Engineer: What is the target, and where is the site?

Analyst: It is a ubiquitin-conjugating enzyme family protein from Parabasalia. The site spans its N-terminal tail, the following helix, and a nearby strand and loop. All structures and binding outcomes here are computed, not measured.

Engineer: The target sequence is: MVEPPRNFRLLDELETGEKDQDMPAGISFGLEDYSDMTLTNWIGTIFGMPKTCYDGRVYTIKIVCGPDYPKVAPKVNFVTKINLPFVDKNGHIKPAQFPLLGNWNSSTTILKILTEIYETMKKNPQLPQPSDGTF

The starting design, a helical minibinder, is: SELRRRVYALLEEVAAAVEDYEEGPPTDEQLRRVRAFVAEVEAHYEAVKASGEGADELDEYGYTPAELLDYLIKRGKLLARAMRQALAERRAQ

Predicted starting complex, target first:
Amino acid sequence: MVEPPRNFRLLDELETGEKDQDMPAGISFGLEDYSDMTLTNWIGTIFGMPKTCYDGRVYTIKIVCGPDYPKVAPKVNFVTKINLPFVDKNGHIKPAQFPLLGNWNSSTTILKILTEIYETMKKNPQLPQPSDGTF
Amino acid sequence: SELRRRVYALLEEVAAAVEDYEEGPPTDEQLRRVRAFVAEVEAHYEAVKASGEGADELDEYGYTPAELLDYLIKRGKLLARAMRQALAERRAQ
Repeated sequence: MVEPPRNFRLLDELETGEKDQDMPAGISFGLEDYSDMTLTNWIGTIFGMPKTCYDGRVYTIKIVCGPDYPKVAPKVNFVTKINLPFVDKNGHIKPAQFPLLGNWNSSTTILKILTEIYETMKKNPQLPQPSDGTF
Repeated sequence: SELRRRVYALLEEVAAAVEDYEEGPPTDEQLRRVRAFVAEVEAHYEAVKASGEGADELDEYGYTPAELLDYLIKRGKLLARAMRQALAERRAQ
């Protein structure tokens, strides 16, 4: 059977994450397990910006690209504890408060999602944060 | 076209190789075959890229032959990486 467009898109995204010299500073992403040929489970990393409430922390984010990706939005949750307007008490991103996921466009990429999270953190440099840890 | 048929045959080959990988532990022979497959596809990709052959011959999803060959390279390289890792882990036991 011909490989689905999902895999074509996700392999292109993997190449982008591996060649991250042009990516915003402090953002990276890749597969959680490179031996999993389904390309489903991804890890994003955002380094906490200096002189902000995030300083000194590394934020791990799980991205799950299901079988209908990119027609359907991925599921996105923080592993590292964080307080942001669109993150619920279990670390999941609330689509109603995060338009890239709530008003999904098939052209949206993992990098675009992580970039929007980073920009929101940058706009909220003094939000009270929970103790360091995981959800 | 002949190019289209060749590309579709290569798509079938990589799909079969992934299925074989998912069914059991990889062997050194399987890894060698996947690496040879990638090298062969890379040569086709370079030739098609240079000539522009089939640039207007889109598949059912709108991909050109060059785009499908690039996909095959990426898919094969990931599979080879997965096989190499699994073989290395077995030897380390």

How do they meet?

Analyst: The binder's helix 3 lies against target F8, L11, L14 and M37, with acidic E3, D12, E15 and E18 nearby. Helix 1 and a binder loop also reach the site. Every mutation is in the binder, and each mutant is built on and compared with the current lead, initially the starting design.

Engineer: Take Y63F with Y71R. Loop residue Y63 rests on target F8, while Y71 in helix 3 contacts target N7, F8 and L11 and hydrogen-bonds to E3. Is the pair expected to enhance or reduce affinity?

Analyst: To reduce it greatly. No reliable pose emerges. Phenylalanine keeps its ring, so I suspect the arginine, a poor substitute for an aromatic face against F8 and L11, but neither change is isolated.

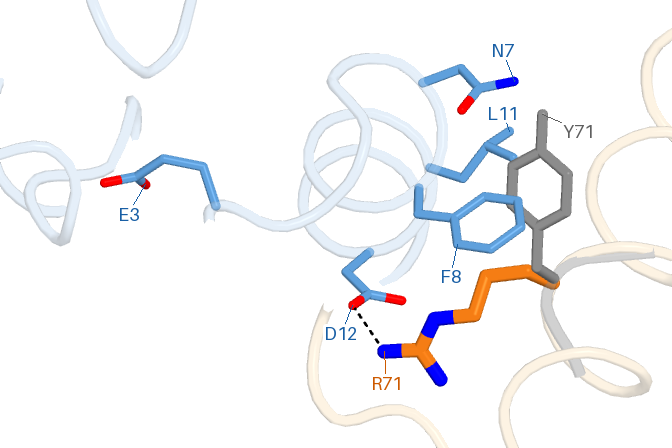
Y71R near target E3, F8 and L11, with the old side chain gray, the new one orange and target residues blue. The close-ups each come from a single predicted structure, whose polar contacts are dashed; the description keeps to bonds found in a majority of the models.

Engineer: Y71R now comes with L11M. The binder's L11, in helix 1, only grazes target V2. Do they compromise recognition?

Analyst: Yes, severely, in the prediction. Again the binder has no dependable placement. The shared arginine makes losing the tyrosine the likelier cause.

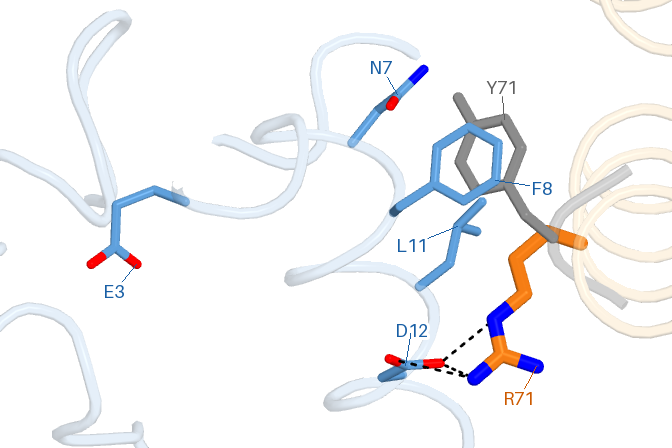
Y71R beside target E3, N7, F8 and L11.

Engineer: What is the expected binding outcome of Y63E with L68I? Y63 touches target F8, and L68 in helix 3 has no lasting target contact.

Analyst: Probably greatly diminished binding, with the pose unresolved. Glutamate would put charge against a nonpolar ring, and beta-branched isoleucine may suit the helix less well.

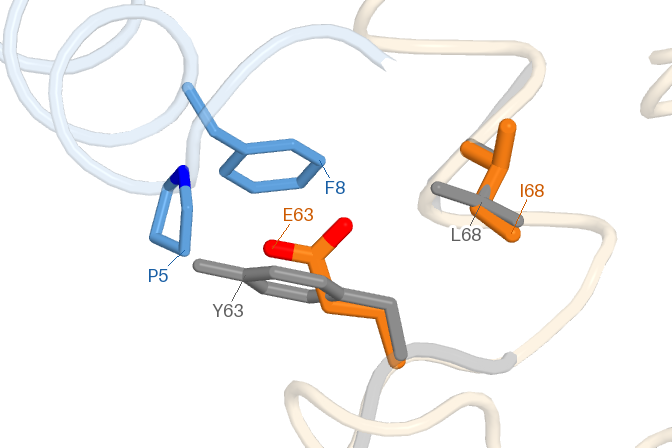
Y63E and L68I overlaid on the lead's pose, near target P5 and F8.

Engineer: Y71S and K74L change Y71 and its helix 3 neighbor K74, which lies on target L11 and forms salt bridges with D12 and E15. Should affinity rise or fall?

Analyst: It is expected to fall sharply, and no convincing complex forms. Serine cannot cover what the ring covers, and leucine cannot pair with acids. Either loss could be responsible.

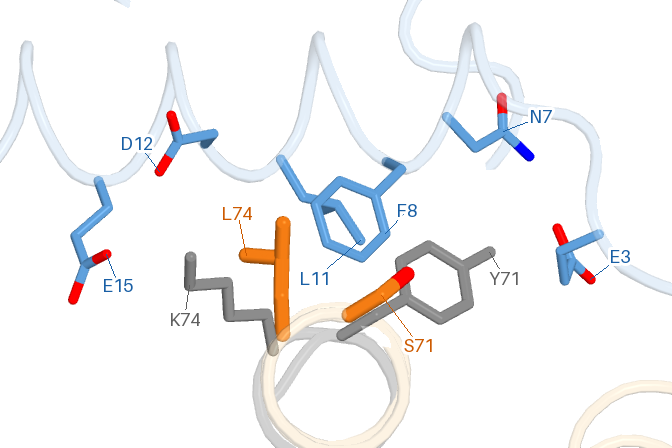
Y71S and K74L overlaid on the lead's pose, near target F8, L11, D12 and E15.

Engineer: In helix 3, E67 leans on target F8 and A82 on target S35. Do E67Q and A82W compromise recognition?

Analyst: Yes, predicted recognition suffers badly, leaving the placement uncertain. Glutamine is close to glutamate in size, so tryptophan crowding the target's loop is the more tempting explanation, though unproven.

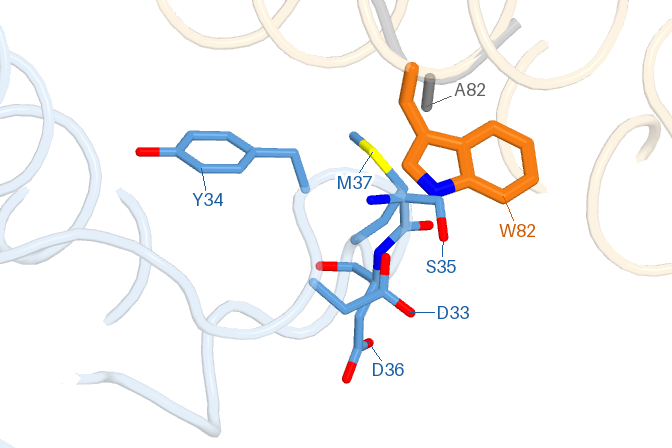
A82W overlaid on the lead's pose, beside target Y34, S35 and M37.

Engineer: In helix 1, Y8 contacts target V2, and E12 hydrogen-bonds to the backbone of target M1. What is expected of Y8L with E12P?

Analyst: Probably much weaker binding, with no trustworthy pose. Proline lacks the backbone hydrogen a helix needs and may distort this one, while leucine has less reach toward the target's tail.

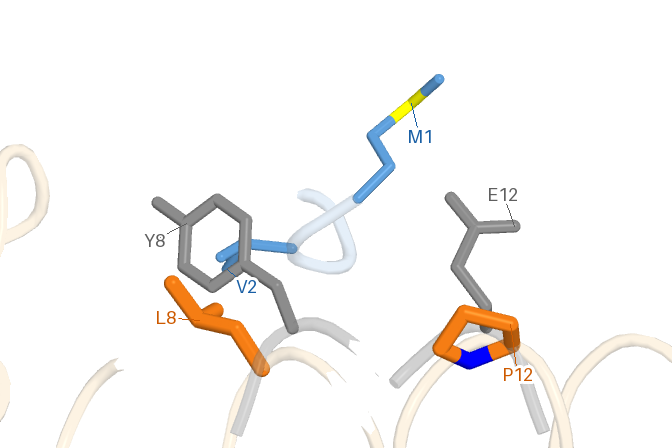
Y8L and E12P near target M1 and V2.

Engineer: Y71W enlarges the ring over target F8 and L11, and L78A shortens a helix 3 residue touching target L14, L31 and M37. Enhancing or reducing?

Analyst: Expected to be strongly reducing. The complex is poorly defined. Alanine may leave a hydrophobic hollow empty, so this does not show whether tryptophan alone would fit.

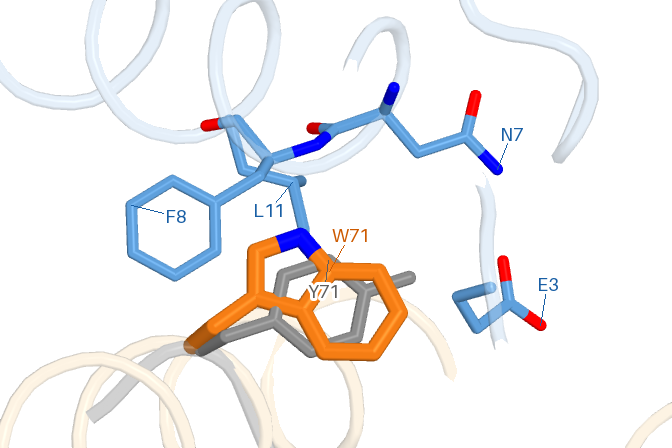
Y71W overlaid on the lead's pose, near target N7, F8 and L11.

Engineer: Helix 1 residues A15 and E22 merely brush target E3 and M37, respectively. Do A15E and E22A compromise recognition?

Analyst: No, predicted recognition is about the same, and the current lead stays. The new glutamate skims target M1, and the alanine makes no stable contact. Binder L68 gains contact with target F8, while binder Y21 loses its hydrogen bond to the target's S35 backbone. These peripheral positions seem tolerant.

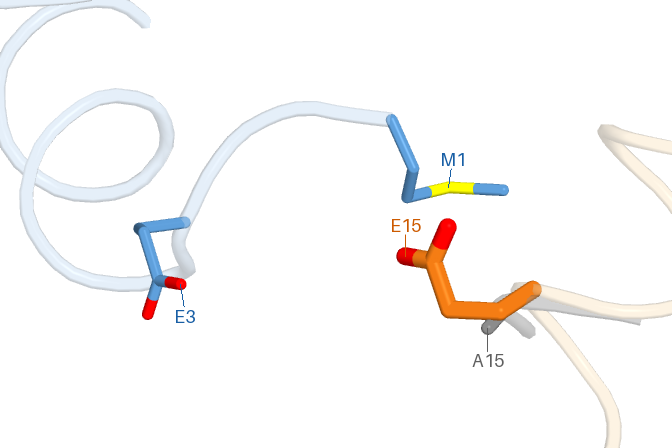
A15E near target M1 and E3.

Engineer: Y71N comes with R75V. R75, in helix 3, forms a salt bridge with target E3, lies on L11 and M37, and hydrogen-bonds to the M37 backbone. What binding outcome is expected?

Analyst: Probably greatly diminished binding, without a settled pose. Both replacements are shorter, likely uncovering target L11, and valine's side chain offers no hydrogen bond.

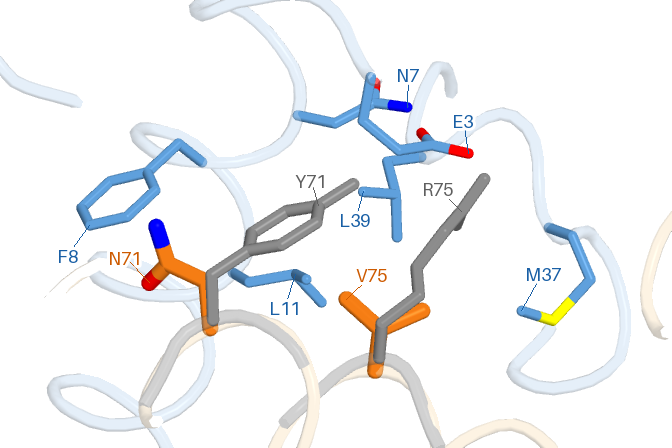
Y71N and R75V overlaid on the lead's pose, near target E3, F8, L11 and M37.

Engineer: K74Q and R75P replace the bases paired with target D12, E15 and E3. Which way should affinity move?

Analyst: Far down, by prediction, and no clear docking remains. Both positive charges vanish opposite an acidic surface, and proline may also kink the main binding helix.

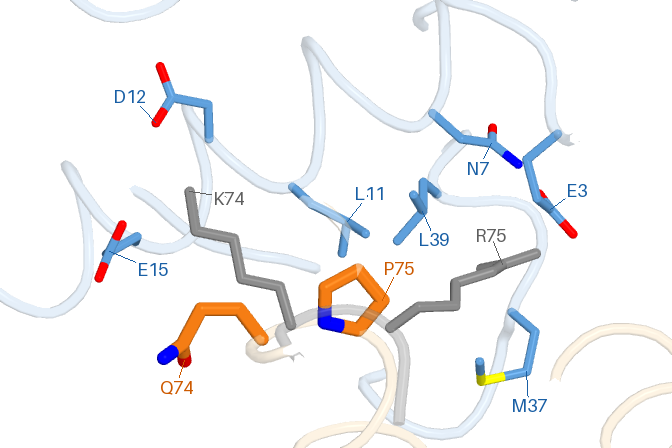
K74Q and R75P overlaid on the lead's pose, near target E3, D12, E15 and M37.

Engineer: L78 sits against target L14, L31 and M37. R81, a turn further on, rests on target Y34 and pairs with E18. Do L78M and R81L compromise recognition?

Analyst: Yes, heavily, as modelled, with no credible pose. Methionine stays nonpolar but changes the shape, and leucine gives up the salt bridge. I cannot separate their effects.

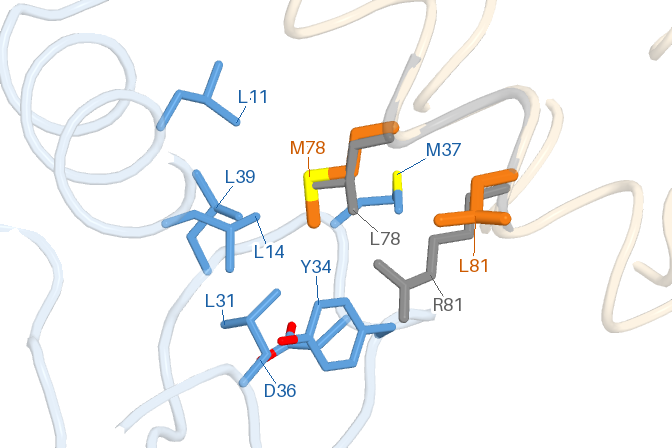
L78M and R81L near target L14, L31, Y34 and M37.

Engineer: What is expected of Y21E with L78F? Y21, in helix 1, hydrogen-bonds to the target's S35 backbone and shares target M37 with L78.

Analyst: Probably far poorer binding, and the placement is unreliable. Glutamate withdraws nonpolar cover from M37, and phenylalanine may not fit where leucine does.

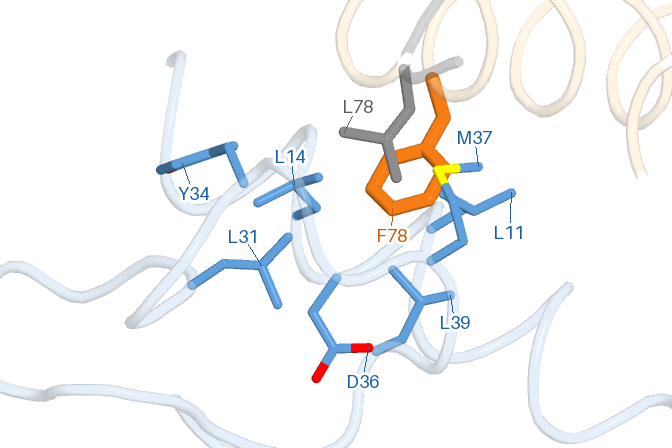
L78F overlaid on the lead's pose, near target L14, L31 and M37.

Engineer: Y8E changes the ring on target V2, and L68F enlarges a residue without a persistent target contact. Enhancing or reducing?

Analyst: Expected to be sharply reducing, with no firm pose. Glutamate suits neither nonpolar V2 nor acidic E3 beside it, and phenylalanine could crowd its surroundings.

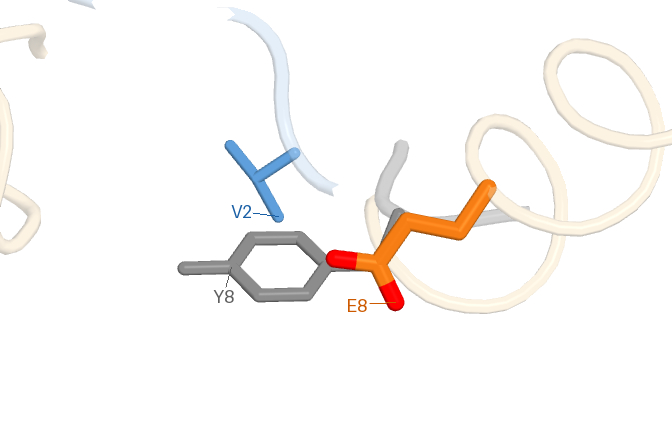
Y8E overlaid on the lead's pose, beside target V2.

Engineer: V18, in helix 1, touches target M37, and E67 touches target F8. Do V18K and E67P compromise recognition?

Analyst: Yes, the predicted loss is large, and the binder finds no definite position. Lysine brings length and charge to a nonpolar contact, while proline may disrupt helix 3.

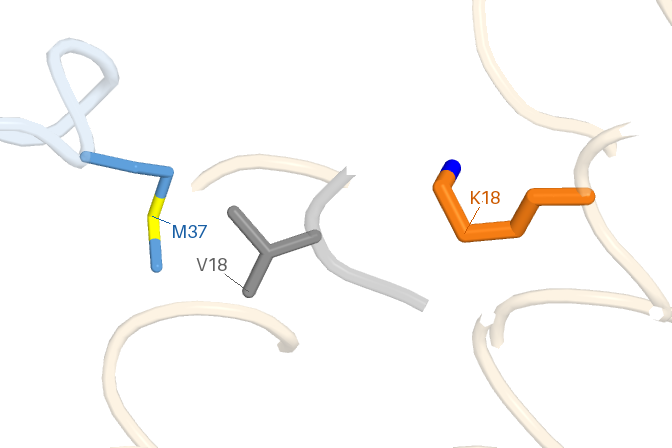
V18K overlaid on the lead's pose, beside target M37.

Engineer: And the expected outcome of V18M with E67W, at those same contacts?

Analyst: Probably greatly diminished binding, again without a dependable pose. Both replacements at 18 are longer than valine, so space may be tight, but each comes with a change at 67 that could be the cause.

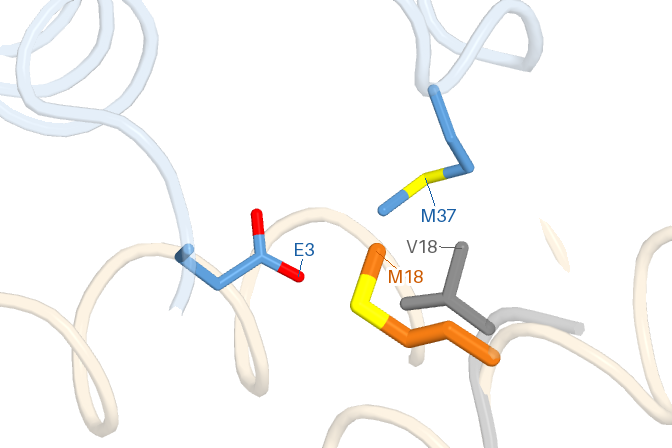
V18M overlaid on the lead's pose, near target E3 and M37.

Engineer: E22V alters a marginal contact with target M37, and R75M replaces the arginine reaching target E3, L11 and M37. Should affinity rise or fall?

Analyst: It is expected to fall, though less steeply than in the other losses. The pose is still uncertain. Methionine may preserve some of arginine's nonpolar contact, but cannot supply its charge or its bond to the target backbone.

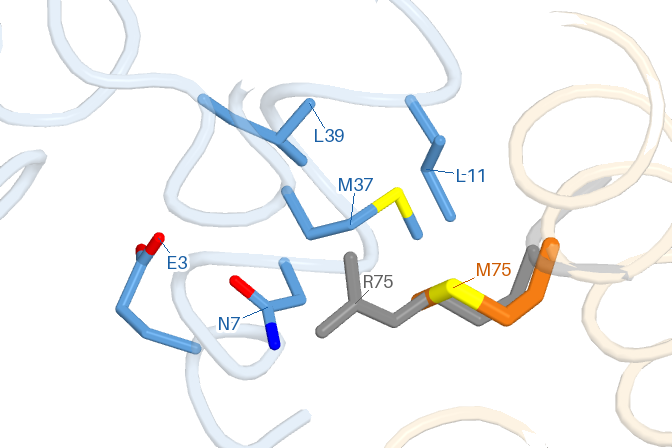
R75M near target E3, L11 and M37.

Engineer: In the binder's loop, D59 has no sustained target contact and Y61 rests on target P5. Do D59S and Y61H compromise recognition?

Analyst: No, predicted recognition improves, and this mutant becomes the current lead. S59 hydrogen-bonds to target E3, H61 contacts target V2 as well as P5, and binder L68 now touches E3. Swapping an acid for a hydroxyl plausibly turns repulsion from E3 into attraction, though histidine may share the credit.

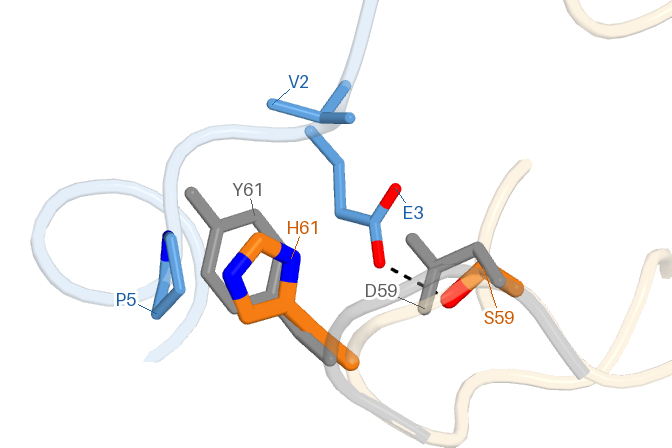
D59S and Y61H near target V2, E3 and P5.

Engineer: On that lead, what is expected of Y21F with L72A? Y21 touches target M37 and bonds to the S35 backbone, while L72 in helix 3 has no regular target contact.

Analyst: Probably improved binding, so both are kept. F21 gives up the hydrogen bond but stays on M37, and A72 remains off the target. Binder Y8 gains contact with target V2 and a hydrogen bond to E3, and binder L68 reaches target F8. The ring seems to matter more than its hydroxyl. The mutated residues' own contacts do not explain the gain, which may reflect a small repositioning.

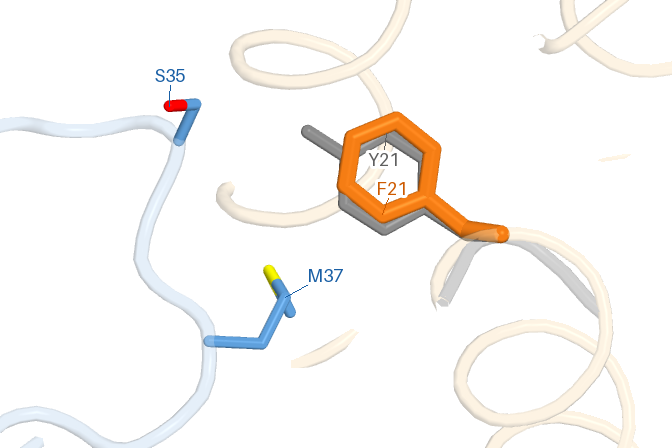
Y21F beside target S35 and M37.

Engineer: Which design is best overall?

Analyst: That one, carrying Y21F, D59S, Y61H and L72A. It is predicted to bind far better than the start, with a confidently modelled interface. Its sequence is: SELRRRVYALLEEVAAAVEDFEEGPPTDEQLRRVRAFVAEVEAHYEAVKASGEGADELSEHGYTPAELLDYAIKRGKLLARAMRQALAERRAQ

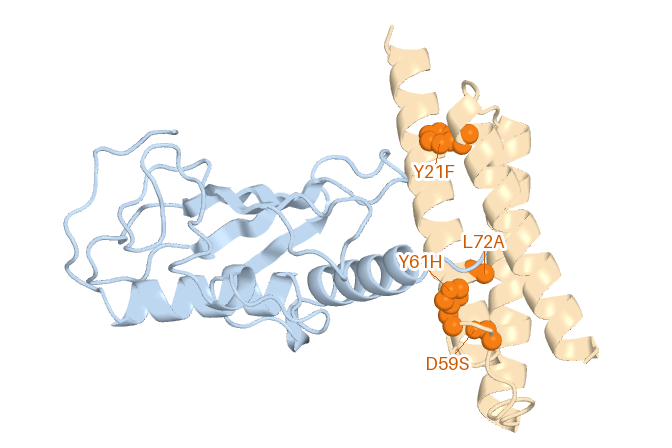
The final complex, with the target pale blue, the binder pale orange and side chains that differ from the start as orange spheres.

Engineer: What does this target want from a binder?

Analyst: The predictions favor an intact helix 3 with a nonpolar center: Y71 on target F8 and L11, and L78 against target L14, L31, Y34 and M37. Binder Y63 and L68 add cover on F8, while V18, F21 and L79 surround M37. Long basic side chains border this center, with K74 pairing with target D12 and E15, R81 with E18, and R75 bonding to the M37 backbone.

At the target's tail, they favor neutral hydrogen-bonding groups around E3, supplied in the final model by binder Y8, S59 and H61 in place of Y71 and R75. Binder D70 remains close to the like-charged target E15, an untested possible liability.

They disfavor helical prolines, charges on nonpolar contacts, loss of the basic residues, and probably extra bulk at 18 or 82. Because every mutant carries a pair of mutations, these preferences for individual positions remain inferences.